Target, a bacterial EthD family reductase: MVRITVLYPAGEGKKFDHDYYVRKHMALVRQRLGKYGLVRTEVDKGVAGGAPGAPAPYVTAGHLYFNALADFQKGMGEHGKEIMADVPNYTNIQPQIQISEIIG

Starting nanobody, numbered sequentially along its chain: QVQLVESGGGLVQAGGSLRLSCAASGSTSSIMEIGWYRQAPGKERELVAAIFTLFGVIYYADSVKGRFTISRDNAKNTVYLQMNSLKPEDTAVYYCAAQNWSGKTYYWGQGTQVTVSS

Co-folded model of the target and the binder:
């Protein structure tokens, strides 16, 4: 099982519409990628950083869980244009991506 | 702001090949999508091929799959469209276009004419 983590860094002038992301964008992701081995999705809202008093380094994190990386690649090859074209509807933040194998 | 300059258009016989280039300058590190559109006389502008910088997602219109290849040279900030097995219906003005993460607006090049004779 793999997890695709999409991190949206905090910063000046950055905007993020959590309601749209949860209700519209992630619904689109599940509807288009659900048949490609998507197991579940999760959305995190940033609360704090790790040091005392530190602000959250990320306003939002989205997580996609797939049975295999190849399944995610196939789904994005077929539906990736539509999914990526929706991003400006909820944020002007350039995301950071990590693809992880779940080993624990 | 992103500036885009196309080159490589021209006249070619059916079955021939052309390679289009699009040099990007300005705020290129923030590009979300870059690719090629075309507009034939009297028709709407249509997306031909695009690279989304996240995950390396590549899109091709059905009419060009297997004949056209889009690629990117990140060191040169240049995107290429290799067009093989060209047909008269590929005749159009080809535009490079890009979209940054910061907005919904596309940046457009001036266009380059591709003419395929039968």
């Amino acid at each position: 099982m793999v997890r695709i983590t999409v991190l949206y860094p905090a910063g000046e002038g950055k905007k993020f519409d959590h309601d749209y992301y949860v209700r519209k964008h992630m619904a689109l992701v599940r509807q288009r990628l659900g048949k490609y081995g998507l197991v579940r999705t999760e959305v995190d809202k940033g609360v704090a950083g790790g040091a005392p008093g530190a602000p959250a380094p990320y306003v939002t994190a989205g997580h996609l869980y797939f049975n295999a990386l190849a399944d995610f690649q196939k789904g994005m090859g077929e539906h990736g244009k539509e999914i990526m074209a929706d991003v400006p509807n909820y944020t002007n933040i350039q995301p950071q991506i990590q693809i992880s194998e779940i080993i624990g | 702001q992103v500036q885009l300059v196309e080159s490589g258009g021209g006249l070619v016989q059916a079955g021939g090949s052309l390679r289009l280039s699009c040099a990007a300058s300005g705020s290129t590190s923030s590009i979300m999508e870059i690719g090629w559109y075309r507009q034939a006389p009297g028709k709407e502008r249509e997306l031909v091929a695009a690279i989304f910088t996240l995950f390396g997602v590549i899109y091709y219109a059905d009419s060009v799959k297997g004949r056209f290849t889009i690629s990117r040279d990140n060191a040169k900030n240049t995107v290429y469209l290799q067009m093989n097995s060209l047909k008269p219906e590929d005749t159009a003005v080809y535009y490079c276009a890009a979209q940054n993460w910061s907005g919904k607006t596309y940046y457009w090049g001036q266009g380059t004419q591709v003419t395929v004779s039968s």

All structures and binding outcomes here are predictions, drawn from computer models of the complex and not from measurement.

## Variant 1: G103R

What happens when glycine 103 in the binder's CDR3 becomes arginine?

Prediction: The swap is expected to help. G103 only grazes the target's P88, and R103 has no lasting contact with the target, so the contacts do not explain the gain. G103R is carried forward into the best design so far.

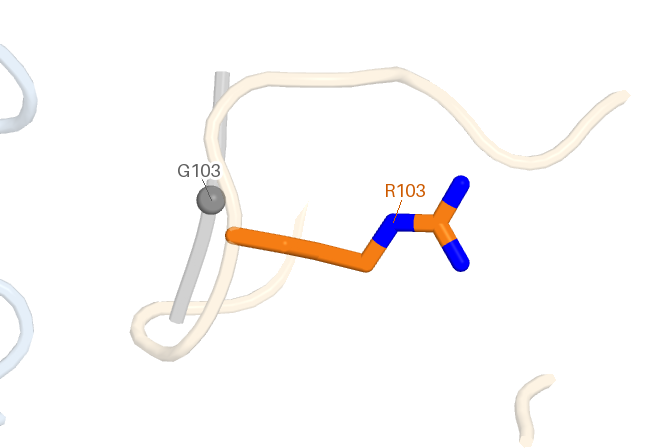
G103R, with no target residue near enough to draw; close-ups show the old side chain in gray, the new one in orange and target residues in blue. The close-ups each come from a single predicted structure, whose polar contacts are dashed; the text follows the consensus of the predictions, so the two can differ.

## Variant 2: F55I and Y59D

How does the binder fare with isoleucine at 55 and aspartate at 59, both in CDR2?

Prediction: It is predicted to bind worse. F55 rests against the target's I4, F72 and I97, a hydrophobic patch where strands meet a helix. I55 keeps F72 and I97 and picks up M76 and M84, but loses I4. D59 hardly reaches the target's K81, which Y59 lies against, despite the opposite charges. The binder's V57 also leaves the target's G80. This variant alone cannot apportion the loss between the swaps, and neither is kept.

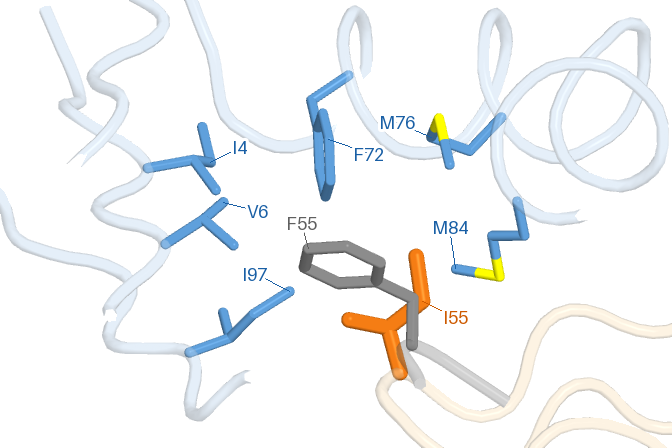
F55I with the target's I4, V6, F72, M76, M84 and I97.

## Variant 3: L54F

What does an aromatic ring do in place of leucine 54 in CDR2?

Prediction: The change is computed to be unfavorable. L54 fits against the target's M84, P95 and I97, while F54 keeps M84 and I97 but misses P95. The binder's M32 and W101 gain contact with the target's M84, and V57 loses the target's G80. Both side chains are hydrophobic, so the branched shape of leucine probably matters. L54 stays.

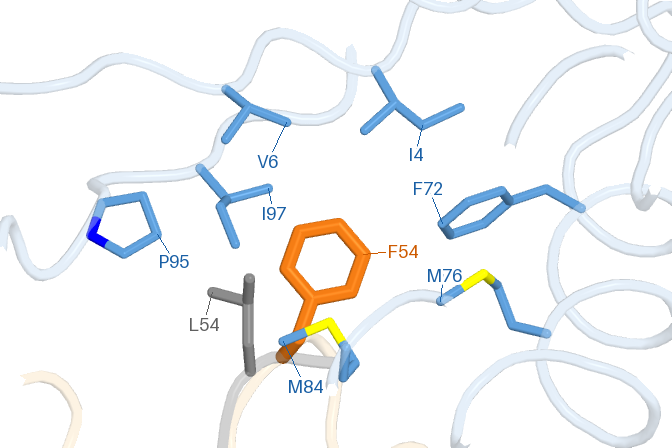
L54F among target residues including M84, P95 and I97.

## Variant 4: W101Q

How does glutamine compare with tryptophan at position 101 of CDR3?

Prediction: This swap is expected to hurt badly. W101 covers the target's V87, at the end of a helix, and I93, Q94 and P95 in the following loop. With Q101, the binder can no longer be placed reliably on the target. A smaller, polar side chain probably cannot replace the broad surface of the tryptophan rings, and W101 is retained.

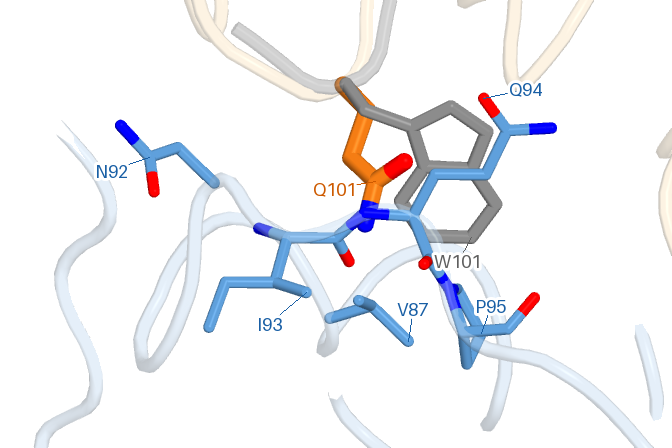
W101Q, laid onto the earlier design's pose, with the target's V87, N92, I93, Q94 and P95.

## Variant 5: F52W

What follows from enlarging phenylalanine 52 in CDR2 to tryptophan?

Prediction: The variant is predicted to bind far worse. F52 sits against the target's K81 and M84, on one face of a helix, where a ring can lie along the carbon chains of lysine and methionine. W52 yields no trustworthy model of the complex. The larger ring system may not fit this space, so F52 remains.

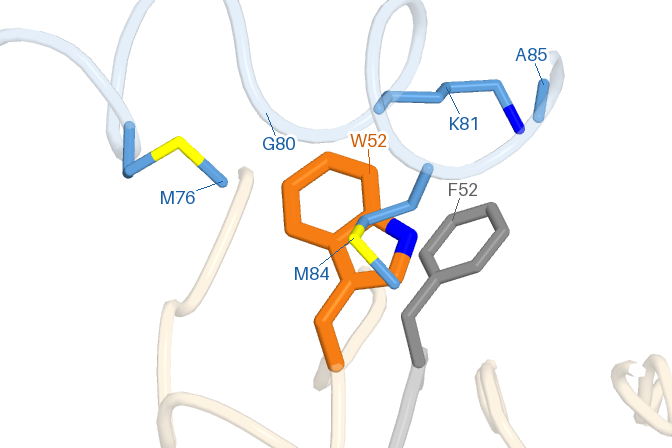
F52W beside the target's M76, G80, K81, M84 and A85.

## Variant 6: Y59W

What about tryptophan in place of tyrosine 59 in CDR2?

Prediction: Binding is expected to stay about the same. Y59 and W59 both lie against the target's K81. Either ring offers a flat face to the lysine side chain, which may be why they behave alike. With no clear gain, the best design so far keeps Y59.

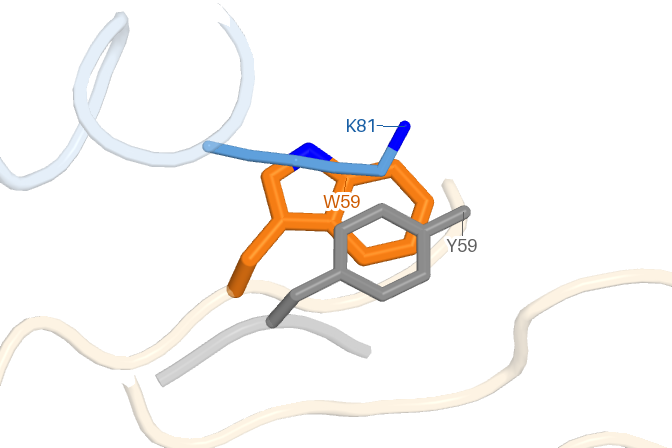
Y59W next to the target's K81.

## Variant 7: L54P

How does proline serve at position 54 of CDR2?

Prediction: It is expected to hurt. P54 holds on to the target's I97 but gives up the contacts L54 makes with M84 and P95. The binder's M32 also loses the target's P88, although W101 gains M84. Proline is shorter than leucine and constrains the backbone. Like phenylalanine, it misses P95, which suggests that leucine has the shape to span this patch. The swap is dropped.

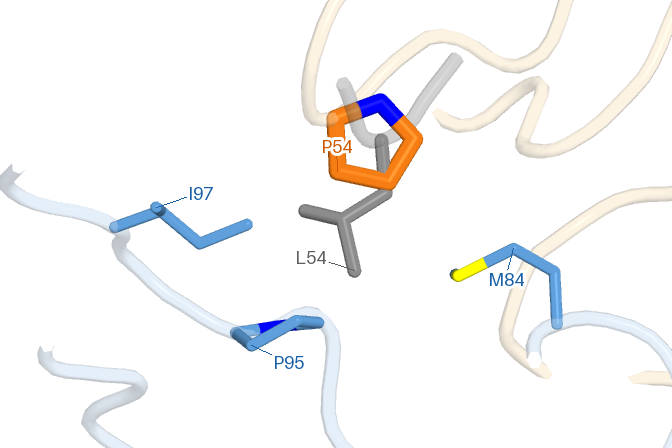
L54P with the target's M84, P95 and I97.

## Variant 8: F52L

What is the effect of exchanging the ring at CDR2 position 52 for leucine?

Prediction: The exchange is computed to be unfavorable. L52 keeps the target's K81 and M84 and adds G80. The binder's M32 and W101 also reach M84, and its E33 forms a salt bridge with K81. However, the binder's F55 comes away from the target's I4, and V57 from G80. The new contacts apparently do not make up for this, and phenylalanine may be better at keeping the rest of CDR2 seated. F52 is kept.

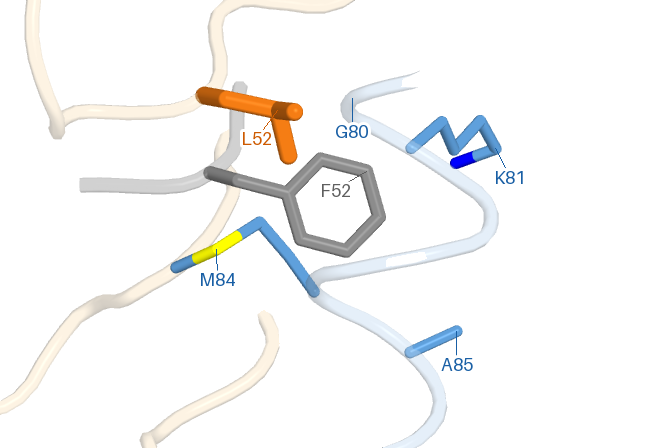
F52L against the target's G80, K81, M84 and A85.

## Variant 9: F55I

What does isoleucine at CDR2 position 55 do on its own?

Prediction: The binder is predicted to bind worse. I55 keeps the target's F72 and I97 and adds M76, but lacks the contact F55 makes with I4. The binder's V57 loses the target's G80, while W101 gains M84. F55I is therefore enough to cause a setback without Y59D, perhaps because isoleucine cannot reach as far into the patch as the ring does. It is not adopted.

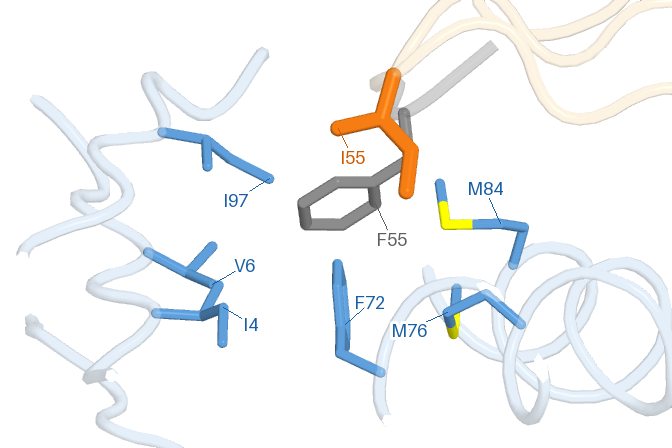
F55I as a single swap, with the target's I4, V6, F72, M76, M84 and I97.

## Variant 10: S30Y

How does the design respond when serine 30 in CDR1 becomes tyrosine?

Prediction: The swap is expected to hurt. Both S30 and Y30 merely brush Q94 in the target's loop, so the ring adds no real contact. Meanwhile, the binder's neighboring S29 loses its backbone hydrogen bond to Q94. The extra bulk may shift CDR1 enough to break that bond. S30 stays.

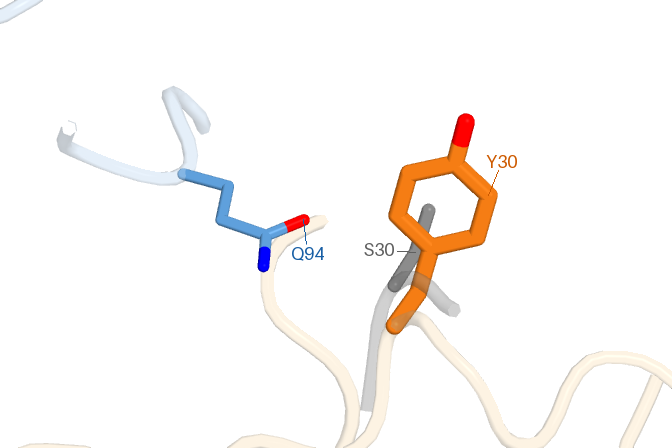
S30Y near the target's Q94.

## Variant 11: K104Y

What if tyrosine replaces lysine 104 in CDR3?

Prediction: This is computed to be strongly unfavorable. K104 leans on the target's P88, near the end of a helix, whereas Y104 leaves the binder without a dependable placement. The site may need a long, flexible, positively charged side chain, which a rigid, neutral ring cannot mimic. The best design so far is unchanged.

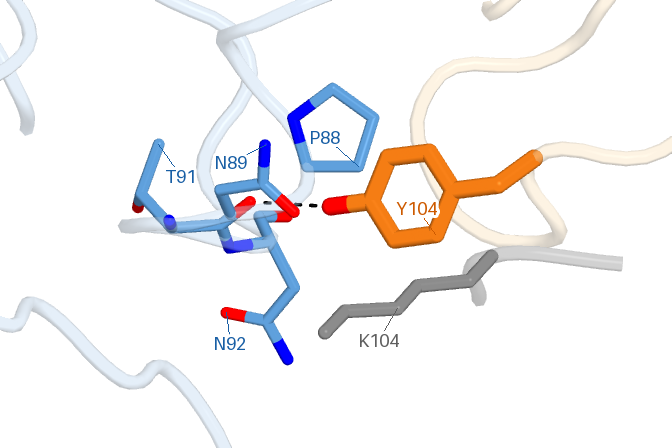
K104Y with the target's P88, N89, T91 and N92.

## Variant 12: F52T

How does threonine fare at position 52 of CDR2?

Prediction: The variant is predicted to bind much worse. No convincing complex emerges, so there are no new contacts to compare with those of F52 on the target's K81 and M84. Threonine is short and partly polar, and probably covers too little of that helix face. It is set aside.

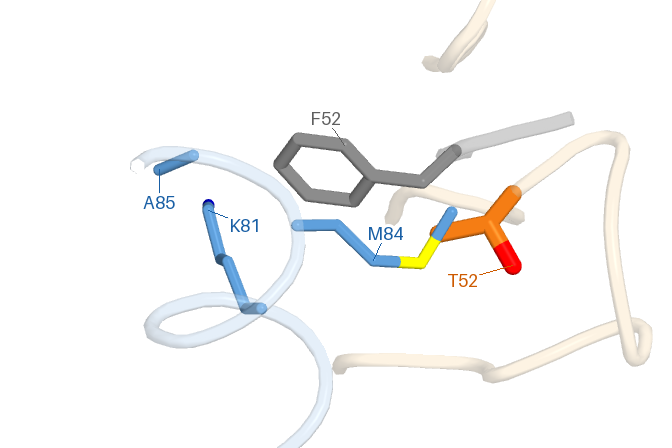
F52T beside the target's K81, M84 and A85.

## Variant 13: S30R and Y59Q

What comes of pairing arginine at 30 in CDR1 with glutamine at 59 in CDR2?

Prediction: Together they are expected to hurt severely. Before the swaps, S30 skims the target's Q94 and Y59 lies against K81. Afterward, the binder's position is too uncertain to read contacts from. Added bulk near Q94, loss of the ring at K81, or both could be responsible. Neither swap is tested alone, and neither is carried forward.

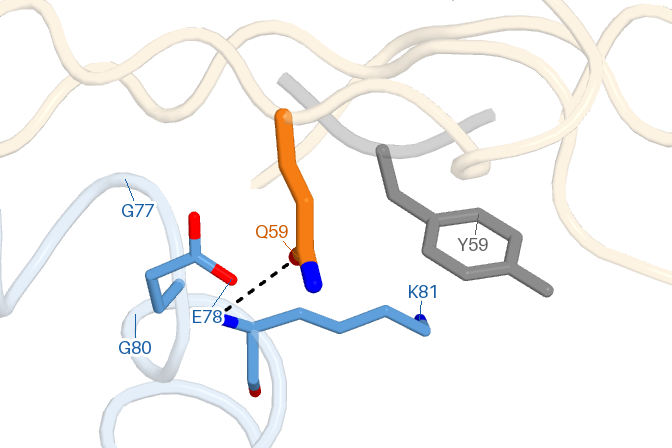
Y59Q with the target's G77, E78, G80 and K81.

## Variant 14: F52K and Y59V

What happens with lysine at 52 and valine at 59, both in CDR2?

Prediction: The pair is computed to be highly unfavorable. F52 and Y59 both contact the target's K81, and F52 also meets M84. The variant has no reliable binding position. It removes both rings from K81 and may bring a like charge close to it, though the effects of the two swaps cannot be separated. Both are discarded.

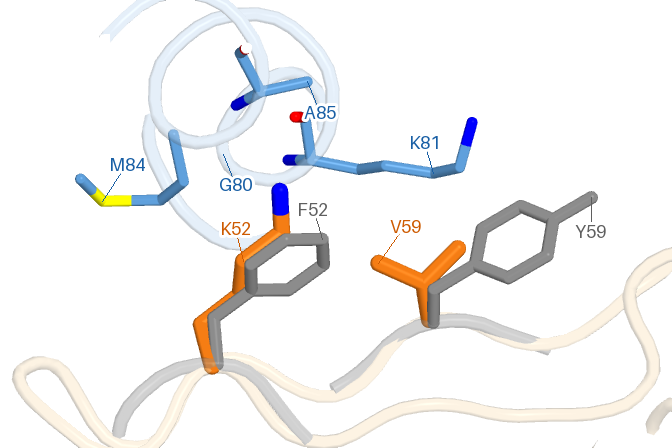
F52K and Y59V, laid onto the earlier design's pose, with the target's G80, K81, M84 and A85.

## Variant 15: F52H

How does histidine compare with phenylalanine at CDR2 position 52?

Prediction: Far worse binding is predicted. Histidine keeps a flat ring where F52 meets the target's K81 and M84, but that ring is smaller and polar, and the modelled complex becomes unreliable. Along with the other swaps here, this suggests that the site needs both a nonpolar surface and a size close to phenylalanine's. F52 remains.

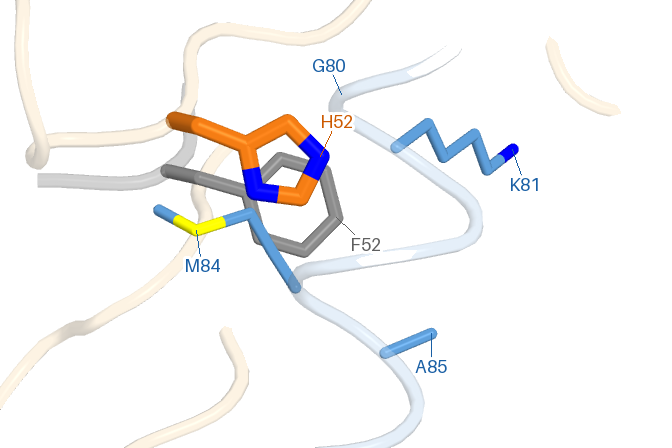
F52H against the target's G80, K81, M84 and A85.

## Variant 16: F55W

What does tryptophan do at position 55 of CDR2?

Prediction: It is expected to hurt greatly. F55 nestles among the target's I4, F72 and I97, while W55 gives no credible arrangement of the two proteins. The space between strands and helix may be too tight for fused rings. F55 is retained.

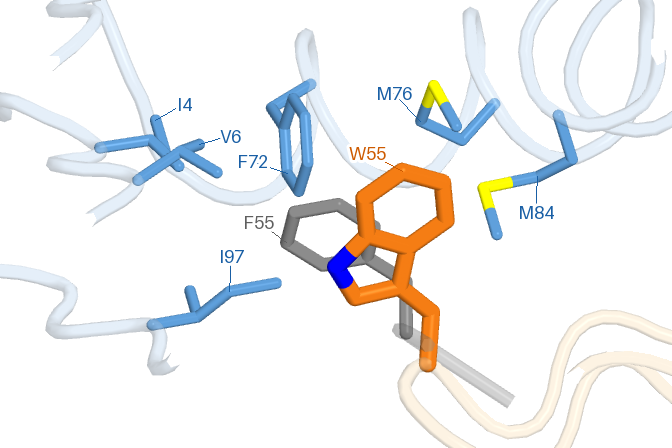
F55W among the target's I4, V6, F72, M76, M84 and I97.

## Variant 17: F55H

And what does histidine do at the same CDR2 position?

Prediction: This variant is predicted to bind far worse, and its placement is in doubt. The partners of F55, the target's I4, F72 and I97, have no side-chain groups to satisfy the ring nitrogens of histidine. Taken with isoleucine and tryptophan, the result suggests a site selective for both shape and hydrophobicity. The swap is not kept.

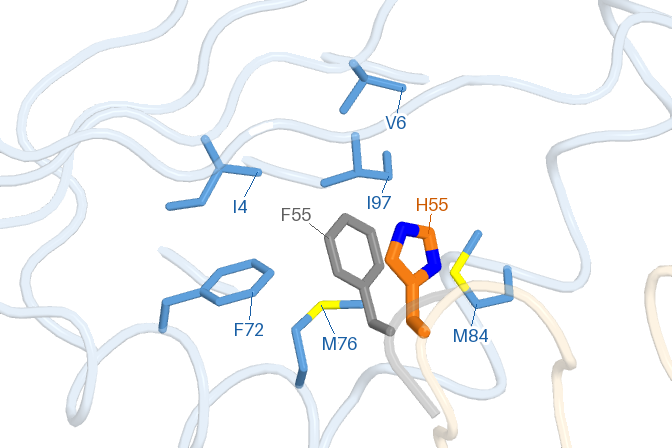
F55H, laid onto the earlier design's pose, with the target's I4, V6, F72, M76, M84 and I97.

## Variant 18: N100L and K104R

How does CDR3 fare with leucine at 100 and arginine at 104?

Prediction: The pair is expected to help greatly. Neither N100 nor L100 has a persistent contact with the target. R104 lies against the target's P88, as K104 does, and also hydrogen bonds to the backbone of P88 and to N89. The N89 bond is one that K104 makes in the starting design but lacks after G103R.

Arginine keeps the charge and flexibility of lysine while offering more hydrogen-bond donors, which plausibly suits this helix end. L100 could also contribute by shaping the binder's loop, so neither swap can take sole credit. Both are kept.

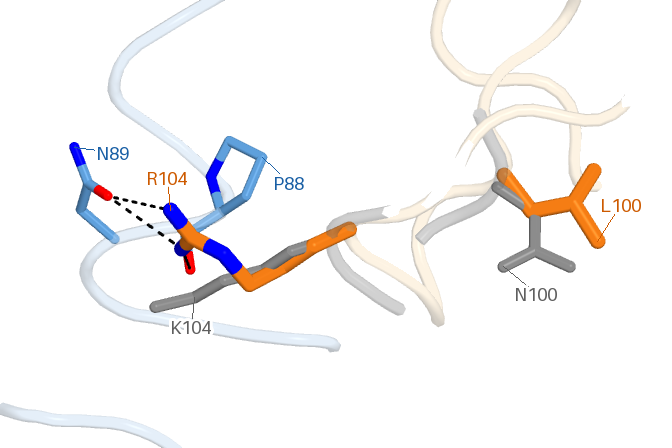
K104R and N100L, with the target's P88 and N89.

The best design overall combines N100L, G103R and K104R. It is predicted to bind far better than the starting nanobody, with moderate confidence in the modelled interface.

Final sequence: QVQLVESGGGLVQAGGSLRLSCAASGSTSSIMEIGWYRQAPGKERELVAAIFTLFGVIYYADSVKGRFTISRDNAKNTVYLQMNSLKPEDTAVYYCAAQLWSRRTYYWGQGTQVTVSS

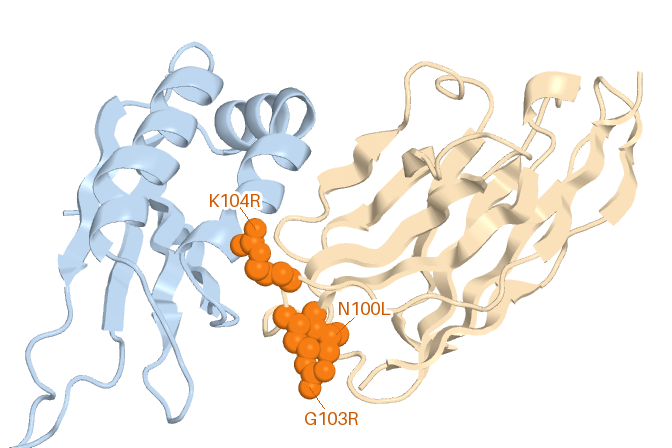
The whole final complex, with the target in pale blue, the binder in pale orange and the side chains that differ from the start as orange spheres.

## What this target wants

The predictions favor a closely fitted hydrophobic CDR2. The binder's F52 covers the target's K81 and M84, L54 spans M84, P95 and I97, and F55 reaches I4, F72 and I97. Every replacement tried at these positions is computed to be unfavorable, and bulkier or polar side chains at 52 and 55 especially so. Nearby, the binder's V57 meets the target's M76 and G80, and several poorer variants lose the G80 contact. At binder position 59, tyrosine and tryptophan serve about equally against the target's K81, while nonaromatic residues are tested only alongside other swaps.

In CDR3, the models favor tryptophan at 101, over the target's V87, Q94 and P95, and a long, basic side chain at 104, by the target's P88 and N89. Glutamine at 101 and tyrosine at 104 are best avoided. The best predicted combination has R104 with L100 and R103, though the latter two make no lasting contact with the target.

In CDR1, the binder's M32 rests on the target's P88. The predictions favor keeping position 30 small, probably to preserve the backbone hydrogen bond from the binder's S29 to the target's Q94.